A binder for this target has to satisfy two kinds of surface at once. The site on this DUF559 domain-containing protein, from a member of the Thermomonosporaceae, mixes greasy leucine and methionine side chains with acidic residues, small polar groups and a run of arginines near the end of the chain. Greasy patches favor nonpolar partners that fit closely, while charged and polar groups need partners that can answer them. The binder is a nanobody, a single antibody domain that makes its contacts mostly through three loops. All structures and binding effects described here are computed predictions, and none has been measured.

Target: MGFPRPQTQVPAMGPRGERLYVDLGYEAFRVGLEYDGERHHTGRANRARDERRRRWLATEMGWEIIPVTKDFLARPVPYLEALLTALLQRGWNPDGTTMDHIATRLSRRRR

Starting binder, the first reference: QVQLVESGGGLVQAGGSLTLSCVASGRTSSIRQMGWFRQAPGKEREFVAAIYLIGGYTNYADSVKGRFTISRDDAKNTVYLQMNSLKPEETAVYYCAAARSFRRLDSPEDADYWGQGTQVTVSS

This is the structural model for those sequences.
């Protein structure tokens, strides 16, 4: 609680005008979170497509995409702090009450 | 490694003002907060003020609200504590602190790095 509500399947334009999607994110800030637990079990072609898509999103569409693995539920704090950093750096301007709320939640978590 | 160096301490009359400075050097890119703690003789180190280095949000101990102001100069990796309307009971060694987390920096155990301290003496 305290972060803006994210959108699922956020659209972005691909290099040929096609639609690409970011799994979960904030279109206004171009900050996203994507599951990255399948790299070692995905075929070489799938990894190459994902790398090209992420590179295009980052270099041409200005997205910052935070990779999320299976341990998010057990150790959410590093992901939440990365998200907070990205949003603040890209112009999210919460009021002091919202920041205090986030800081309190982070302080209650050990990991 | 991060080093913190305080300056600006000294002797001041009650009701007077001082500005403390803290310069951070070293691997500072992971620092999320900087702040000030103080320790009077025979007492435990207590929180005074903190500032987030992204966003500039501030937090103050109740005893200093309205009289002390924390601010920053990102170009110089420097944080300032403007202390106005000083009271004799605020005589203490003032320590700069830094933390790598957005967790609230309001207890000494939350700090990752400490400065050497600067003495502030408020005479009646």
């Amino acid at each position: 609680m305290g972060f803006p509500r994210p959108q699922t399947q956020v659209p972005a334009m691909g290099p040929r005008g096609e639609r690409l999607y970011v799994d979960l994110g904030y279109e206004a800030f171009r900050v996203g979170l994507e599951y990255d637990g399948e790299r070692h079990h995905t075929g070489r072609a799938n990894r190459a497509r994902d790398e090209r898509r992420r590179r295009w999103l980052a270099t041409e569409m200005g997205w910052e995409i935070i990779p999320v693995t299976k341990d998010f539920l057990a150790r959410p704090v590093p992901y939440l702090e990365a998200l907070l950093t990205a949003l603040l750096q890209r112009g999210w301007n919460p009021d002091g009450t919202t920041m205090d709320h986030i800081a309190t939640r982070l302080s209650r978590r050990r990991r | 490694q991060v080093q913190l160096v305080e300056s600006g301490g000294g002797l001041v009359q009650a009701g007077g003002s001082l500005t403390l400075s803290c310069v951070a050097s070293g691997r500072t890119s992971s620092i999320r907060q900087m702040g000030w703690f103080r320790q009077a003789p025979g007492k435990e180190r207590e929180f005074v003020a903190a500032i987030y280095l992204i966003g500039g949000y501030t937090n103050y101990a109740d005893s200093v609200k309205g009289r002390f102001t924390i601010s920053r100069d990102d170009a110089k990796n420097t944080v300032y504590l403007q202390m106005n309307s000083l009271k004799p009971e605020e005589t203490a060694v003032y320590y700069c602190a830094a933390a790598r987390s957005f967790r609230r920096l309001d207890s000494p155990e939350d700090a990752d790095y400490w400065g050497q301290g600067t003495q502030v003496t408020v005479s009646s």

Numbering simply runs along each chain as shown, not by an antibody scheme. In the starting model, the binder's second loop places Tyr52 on the target's Met99, Ile54 on Leu88 and Gln89, and Tyr57 beside Asn93, Pro94, Gly96 and Met99. Its third loop runs from Ser101 to Arg104, past the target's Glu81 and Leu84 to Asp100, Thr104, Leu106, Ser107 and Arg109. Each round below tests one or more replacements on the current reference, and the reader can guess the outcome before reading on.

### Round 1: Gly55Asn and Ser101Thr

Gly55, in the binder's second loop, has no lasting contact with the target. Ser101, in the third loop, hydrogen-bonds to the target's Glu81. The round replaces them with asparagine and threonine.

According to the structural model, Gly55Asn with Ser101Thr strongly decreases binding to the target, so the starting design remains the reference. The model does not settle on a reliable placement for this variant, so its contacts cannot be read and the cause stays open.

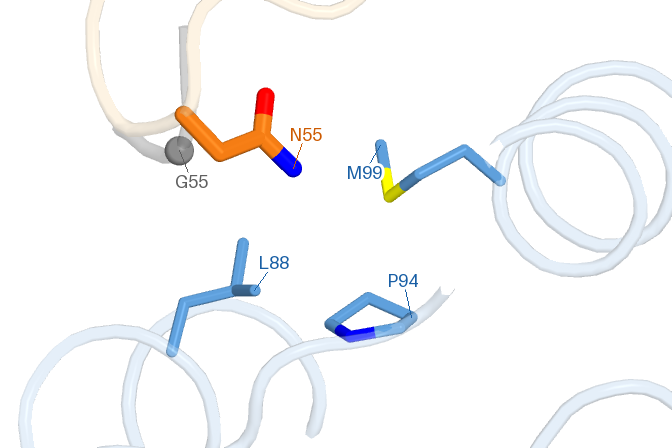
Close-up of Gly55Asn, with the old residue in gray, the new one in orange and the target's Leu88, Pro94 and Met99 in blue. Only one of the repeated predictions is pictured each time, with dashes for its possible hydrogen bonds; a bond that most other predictions lack is treated as absent in the text.

### Round 2: Ser101Thr

Here the third-loop replacement is made alone. Ser101 still starts from its hydrogen bond to the target's Glu81.

In the Ser101Thr mutant, predicted target binding is diminished, and the reference is unchanged. Thr101 keeps only a light touch on Glu81. Threonine also carries a hydroxyl, but it is bulkier than serine, and the lost hydrogen bond probably accounts for the decline.

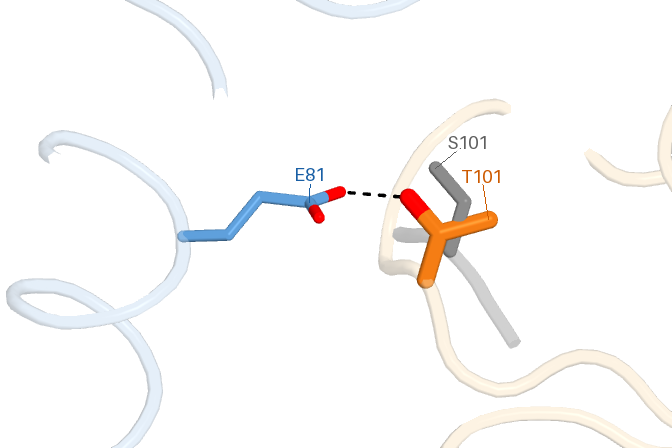
Close-up of Ser101Thr beside the target's Glu81.

### Round 3: Arg32Trp and Ile54Val

Arg32, in the binder's first loop, only grazes the target's Thr85. Ile54, in the second loop, lies against Leu88 and Gln89. Tryptophan and valine take their places.

With Arg32Trp and Ile54Val, the binder's association with the target seems, in the prediction, to deteriorate badly. The reference stays as it was. No dependable binding arrangement emerges, so neither replacement can be singled out.

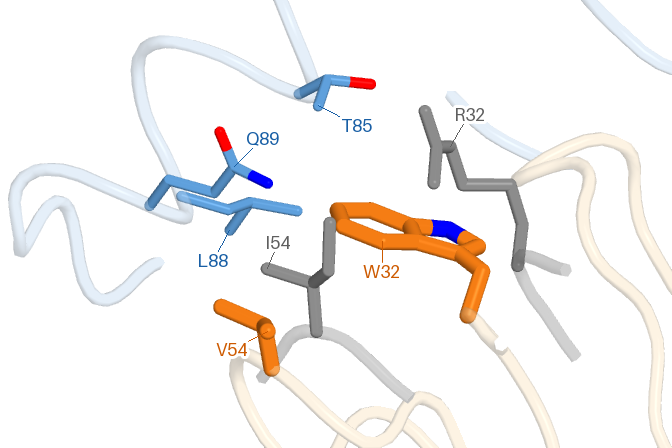
Close-up of Arg32Trp and Ile54Val, with the target's Thr85, Leu88 and Gln89.

### Round 4: Ile54Leu, Tyr57His and Ser101Thr

Three replacements go in together. Ile54 rests on the target's Leu88 and Gln89. Tyr57 hydrogen-bonds to Asn93 and to the backbone of Pro94, and lies against Pro94, Gly96 and Met99. Ser101 hydrogen-bonds to Glu81.

In silico, this trio should raise affinity for the target, and all three replacements enter the reference. Leu54 now reaches Thr85 as well as Leu88 and Gln89, and the binder's Arg32 gains a hydrogen bond to Thr85. His57 gives up Asn93 but keeps the Pro94 backbone bond and its contact with Gly96 and Met99. Thr101 again only brushes Glu81. Since Ser101Thr alone was predicted to be harmful, the gain more likely comes from the other two replacements, though their shares are not separated.

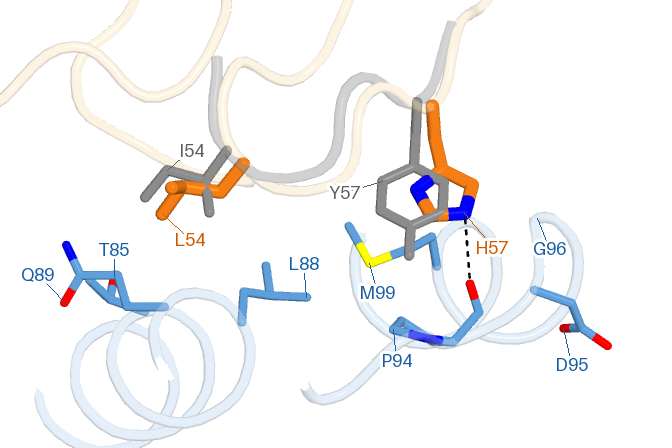
Close-up of Tyr57His and Ile54Leu, with the target's Thr85, Leu88, Gln89, Pro94, Asp95, Gly96 and Met99.

### Round 5: Leu54Phe, Arg100Lys and Phe102Tyr

Leu54 covers the target's Thr85, Leu88 and Gln89. Arg100, in the third loop, makes slight contact with Glu81. Phe102 bonds to Glu81 through its backbone, while its ring lies on Glu81, Leu84, Thr85 and Leu88. The replacements are phenylalanine, lysine and tyrosine.

Against the target, this triple variant is predicted to perform far worse than the reference, which is kept. The modelled placement is too uncertain to interpret, and the three effects cannot be separated.

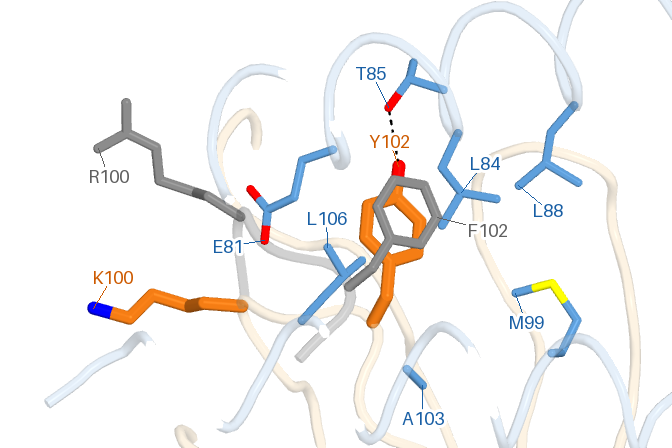
Close-up of Phe102Tyr and Arg100Lys, with the target's Glu81, Leu84, Thr85, Leu88, Met99, Ala103 and Leu106.

### Round 6: Gly55Asn

Gly55 still has no lasting contact with the target. The asparagine from the first round returns, this time alone and on a reference that already holds Leu54, His57 and Thr101.

Introduced into this binder, Gly55Asn is a predicted improvement for binding, and Asn55 joins the reference. Its side chain now rests on the target's Leu88, and His57 gains a hydrogen bond to Asp100. The first round's variant differed from this one only in having Ile54 and Tyr57, so the value of Asn55 appears to depend on its neighbors.

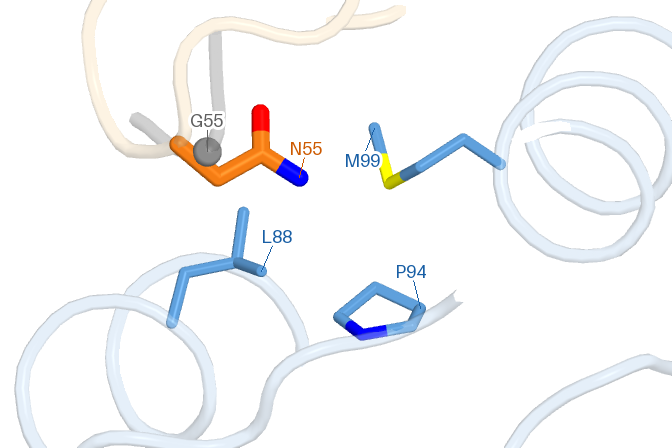
Close-up of Gly55Asn, with the target's Leu88, Pro94 and Met99.

### Round 7: Tyr52Val and Leu54Ala

Two second-loop residues become smaller. Tyr52 lies on the target's Met99, and Leu54 spans Thr85, Leu88 and Gln89.

According to the structural model, Tyr52Val with Leu54Ala decreases binding to the target, and the reference stands. Val52 still meets Met99, but Ala54 reaches only Leu88. The shorter side chain at position 54 probably leaves part of the surface uncovered, although the pairing does not isolate its effect.

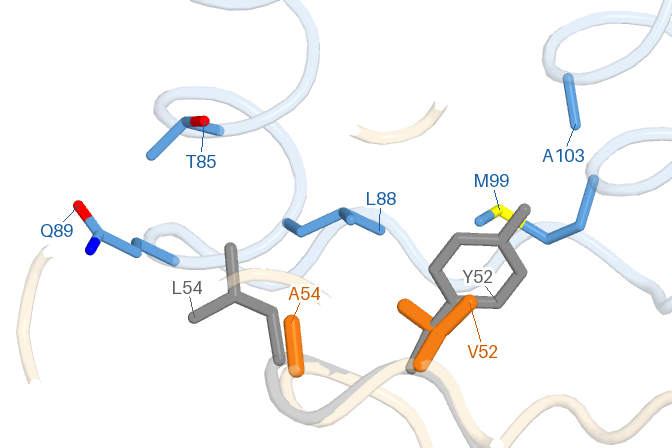
Close-up of Leu54Ala and Tyr52Val, with the target's Thr85, Leu88, Gln89, Met99 and Ala103.

### Round 8: Arg32Ser

Arg32 is replaced alone. In the current reference its contact with the target's Thr85 is slight.

In the Arg32Ser mutant, predicted target binding is greatly diminished, and the reference does not change. Ser32 makes no lasting contact. In the third loop, Arg103 also loses its hydrogen bonds to the backbones of Leu106 and Arg110. Serine is probably too short to replace arginine here, but the small direct contact does not explain so large a drop.

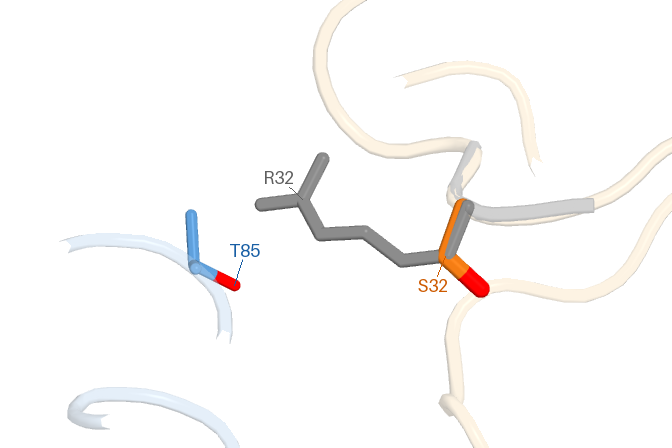
Close-up of Arg32Ser beside the target's Thr85.

### Round 9: Arg103Lys and Arg104Gln

Both residues sit in the third loop. The side chain of Arg103 hydrogen-bonds to the backbones of the target's Leu106, Arg109 and Arg110, and lies against Leu106 and Ser107. Arg104 hydrogen-bonds to Thr104, and its backbone bonds to Ser107.

With Arg103Lys and Arg104Gln, the predicted association with the target seems to deteriorate sharply, so both arginines stay in the reference. Lys103 keeps only Ser107 and sits near Arg110, which has the same charge. Gln104 merely skims Ala103 and Ser107. The loss of several hydrogen bonds likely matters, but the two replacements share the result.

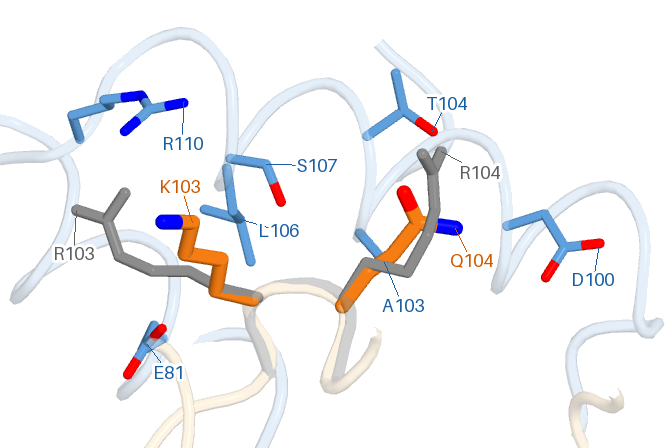
Close-up of Arg103Lys and Arg104Gln, with the target's Glu81, Asp100, Ala103, Thr104, Leu106, Ser107 and Arg110.

### Round 10: Leu54Gln, Asn59Tyr and Thr101Lys

Leu54 covers the target's Thr85, Leu88 and Gln89. Asn59, at the far end of the second loop, lightly meets Asp100. Thr101 rests against Glu81. Glutamine, tyrosine and lysine replace them.

In silico, this combination should lower affinity for the target by a wide margin, and the reference is retained. The model offers no trustworthy arrangement, so the result cannot be assigned to any one residue.

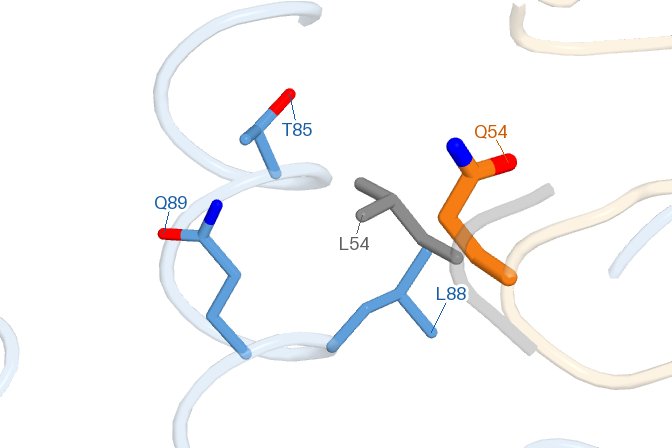
Close-up of Leu54Gln, with the target's Thr85, Leu88 and Gln89.

### Round 11: Tyr52Phe and Asn59Tyr

Tyr52 lies on the target's Met99, and Asn59 has a slight contact with Asp100. Phenylalanine removes the hydroxyl at position 52 but keeps the aromatic ring, while tyrosine adds a ring at position 59.

Against the target, the Tyr52Phe and Asn59Tyr variant is predicted to perform better than the reference and replaces it. Phe52 stays on Met99, and Tyr59 still only grazes Asp100. Elsewhere, His57 comes to rest on Asp100 and Thr101 hydrogen-bonds to Glu81, while Arg104 loses its hydrogen bond to Thr104. The gain may come from these neighboring contacts, since the replaced residues touch the target much as before.

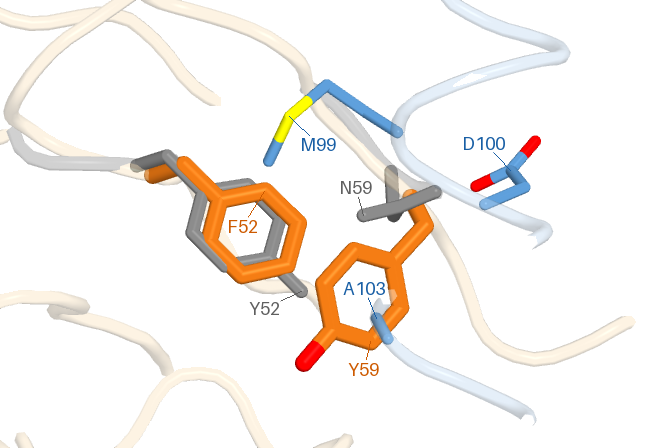
Close-up of Tyr52Phe and Asn59Tyr, with the target's Met99, Asp100 and Ala103.

### Round 12: Leu54Gly

Leu54 rests on the target's Thr85, Leu88 and Gln89. Glycine takes away its side chain entirely.

Introduced into this binder, Leu54Gly is a large predicted setback for binding, and Leu54 remains in the reference. Gly54 has no lasting contact. Arg32 loses its hydrogen bond to Thr85, and His57 no longer rests on Asp100. Arg104 gains a salt bridge with Asp100, which evidently does not compensate in the prediction. The missing nonpolar side chain is the likely cause.

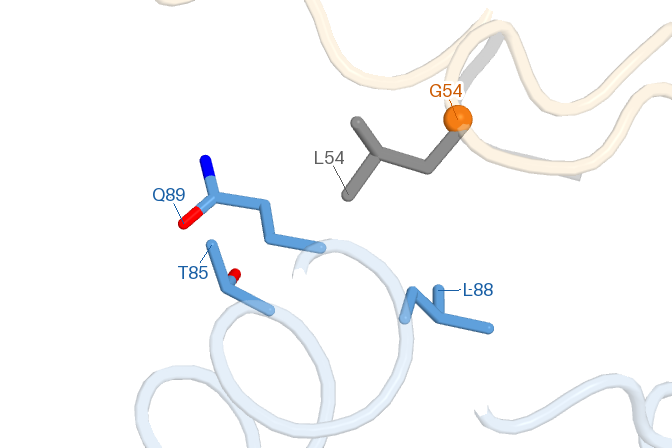
Close-up of Leu54Gly, with the target's Thr85, Leu88 and Gln89.

### Round 13: Arg32Lys and Phe102Ile

Arg32 now hydrogen-bonds to the target's Thr85. Phe102 bonds to Glu81 through its backbone and lays its ring on Glu81, Leu84 and Leu88. Lysine preserves the charge at position 32, and isoleucine keeps position 102 greasy but removes the ring.

According to the structural model, Arg32Lys with Phe102Ile strongly decreases binding to the target, and the reference is unchanged. Lys32 makes no lasting contact, while Ile102 loses both Leu88 and the backbone bond. Contacts from Asn55, His57 and Thr101 also weaken, despite a new salt bridge between Arg103 and Glu81. Isoleucine probably covers less surface than the aromatic ring, but the two replacements are not separated.

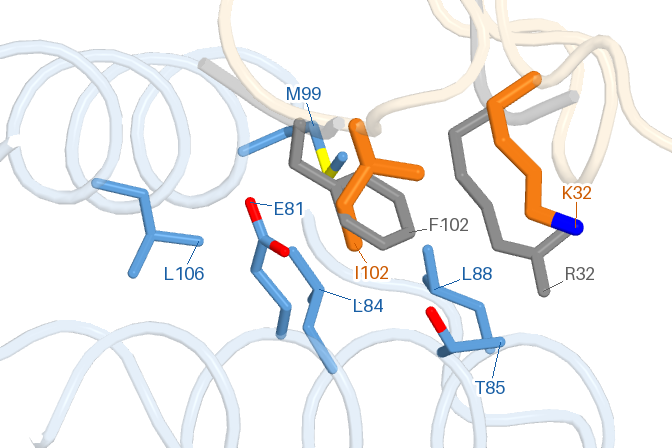
Close-up of Phe102Ile and Arg32Lys, with the target's Glu81, Leu84, Thr85, Leu88, Met99 and Leu106.

### Round 14: Phe52Trp, Leu54Gly and Arg103Lys

Phe52 lies on the target's Met99, and Leu54 on Thr85, Leu88 and Gln89. Arg103 rests against Val77, Leu106 and Ser107, and its side chain hydrogen-bonds to the backbones of Leu106 and Arg109.

In this triple mutant, predicted target binding is greatly diminished, so the reference holds. The binding arrangement is unresolved. Leu54Gly was predicted to be very costly alone, so it may be enough to explain the drop, leaving Trp52 and Lys103 unjudged.

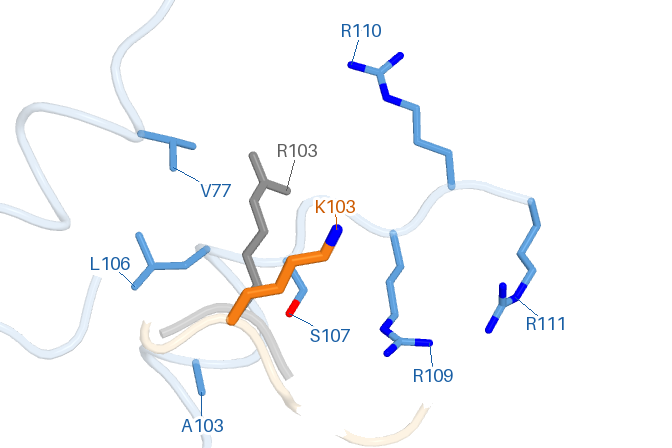
Close-up of Arg103Lys, with the target's Val77, Ala103, Leu106, Ser107, Arg109, Arg110 and Arg111.

### Round 15: Phe52Met, Leu54Phe and Tyr59His

Phe52 rests on the target's Met99, Leu54 covers Thr85, Leu88 and Gln89, and Tyr59 grazes Asp100. Methionine, phenylalanine and histidine are introduced together.

With these three replacements, the predicted association with the target seems to deteriorate severely, and the reference is kept. Once more the model gives no reliable contacts, and nothing shows which change matters most.

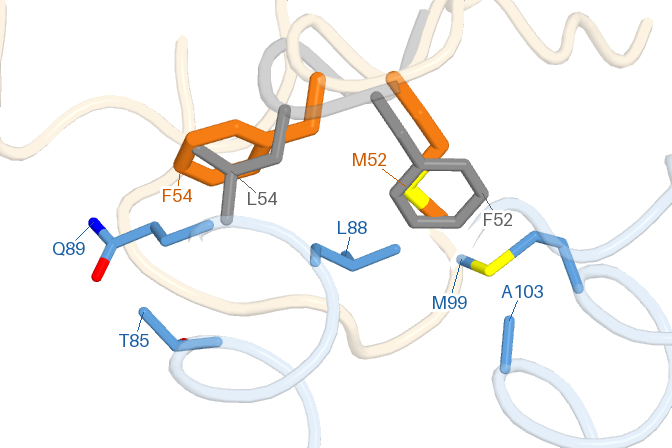
Close-up of Leu54Phe and Phe52Met, with the target's Thr85, Leu88, Gln89, Met99 and Ala103.

### Round 16: Leu54Ile

This replacement restores the starting residue at position 54, but in the present reference. Leu54 touches the target's Thr85, Leu88 and Gln89. Isoleucine has the same number of atoms and is similarly greasy, but it branches closer to the backbone.

In silico, Leu54Ile should lower affinity for the target substantially, and leucine stays. Ile54 reaches only Leu88. Arg32 loses its bond to Thr85, and Asn55 leaves both Leu88 and Met99, while Arg103 gains contact with Arg110. The different side-chain shape is a likely reason, since size and greasiness hardly change.

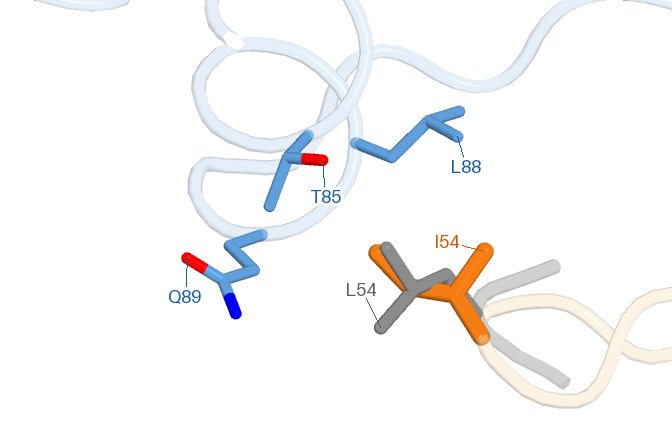
Close-up of Leu54Ile, with the target's Thr85, Leu88 and Gln89.

### Round 17: Leu54Glu

The same leucine, resting on the target's Thr85, Leu88 and Gln89, now gives way to a negatively charged glutamate.

Against the target, the Leu54Glu variant is predicted to perform worse than the reference, which is retained. Glu54 still lies against Leu88 but loses Thr85 and Gln89. Asn55 leaves Met99 and His57 leaves Asp100, while Arg103 gains a hydrogen bond to the backbone of Ser107. The narrower coverage probably hurts, but the contacts do not explain why the predicted loss is smaller than with isoleucine.

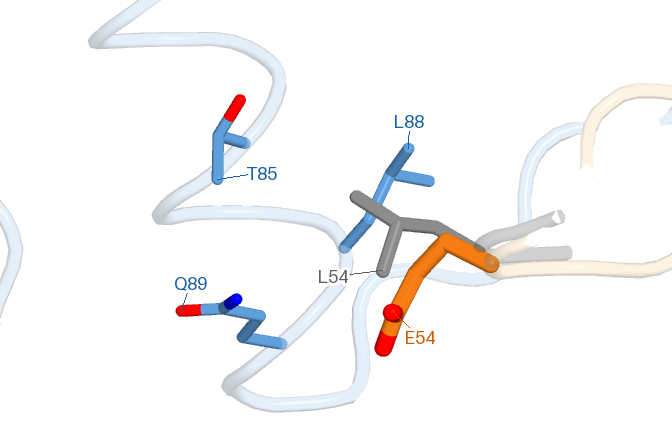
Close-up of Leu54Glu, with the target's Thr85, Leu88 and Gln89.

### Round 18: Thr101Ile

Thr101 now hydrogen-bonds to the target's Glu81. Isoleucine has similar branching but no hydroxyl.

Introduced into this binder, Thr101Ile is a large predicted setback for binding, and Thr101 remains. Ile101 hardly meets Glu81. His57 leaves Asp100, and Arg103 loses its bond to the Leu106 backbone, although Phe102 gains contact with Thr85. A nonpolar side chain cannot give Glu81 a hydrogen bond, which is the likely problem.

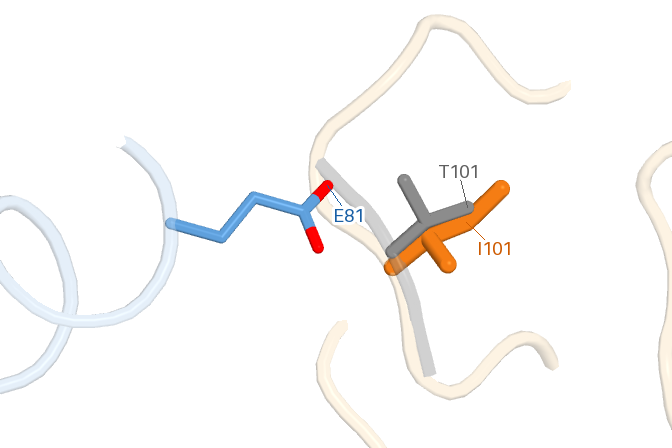
Close-up of Thr101Ile beside the target's Glu81.

### Round 19: Leu54Phe, Asn55Leu and His57Met

Leu54 covers the target's Thr85, Leu88 and Gln89. Asn55 rests on Leu88 and Met99. His57 lies against Gly96, Met99 and Asp100, and hydrogen-bonds to Asp100. All three become larger or greasier residues.

According to the structural model, this trio strongly decreases binding to the target, and the reference is not replaced. No dependable arrangement is found. Losing the polar groups at positions 55 and 57 may contribute, but the combination cannot show it.

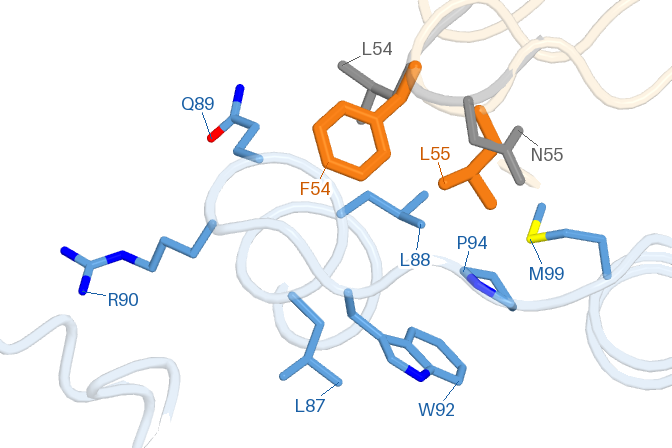
Close-up of Leu54Phe and Asn55Leu, with the variant laid onto the earlier design's pose and the target's Leu87, Leu88, Gln89, Arg90, Trp92, Pro94 and Met99 shown.

### The final design and what this target wants

The overall best is the design from round 11. It carries Tyr52Phe, Ile54Leu, Gly55Asn, Tyr57His, Asn59Tyr and Ser101Thr, and is predicted to bind far better than the starting binder.

Final binder: QVQLVESGGGLVQAGGSLTLSCVASGRTSSIRQMGWFRQAPGKEREFVAAIFLLNGHTYYADSVKGRFTISRDDAKNTVYLQMNSLKPEETAVYYCAAARTFRRLDSPEDADYWGQGTQVTVSS

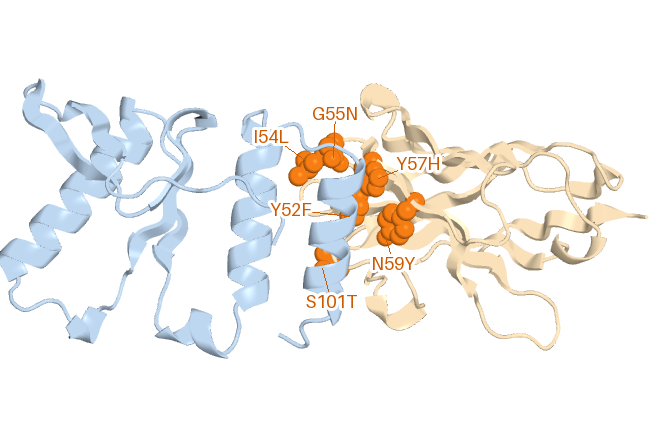
The whole final complex, with the target in pale blue, the binder in pale orange and the side chains that differ from the start as orange spheres.

The predictions favor a greasy center with polar contacts around it. Position 54 is the clearest case. Leucine covers the target's Thr85, Leu88 and Gln89, while glycine, isoleucine and glutamate each lose ground when tried alone. Greasiness is therefore not enough, and shape seems to matter. Beside it, Asn55 helps once Leu54 and His57 are present. Phe52 suits Met99, and His57 reaches Met99 and Asp100, but both arrived with other replacements, so their separate value is uncertain. So is that of Tyr59, which touches the target only lightly.

At position 101, the predictions favor a small side chain with a hydroxyl facing Glu81. Serine beats threonine in the starting binder, threonine serves in the final one, and isoleucine is costly. Phe102 lays an aromatic ring on Glu81, Leu84 and Leu88, but its replacements were tested only in combinations.

The arginines also deserve protection. Replacing Arg32 with serine alone is predicted to be very harmful, even though its direct contact is modest. Arg103 bonds to the target's backbone near its arginine-rich end, and Arg104 lies against Ala103 and Thr104. Their replacements always came in company, so keeping both is a cautious choice, not a proven need.

What to avoid, then, is trimming or reshaping Leu54, removing the hydroxyl at position 101, or shortening Arg32. Combinations also call for care, because the same replacement can be predicted to fare differently once its neighbors change.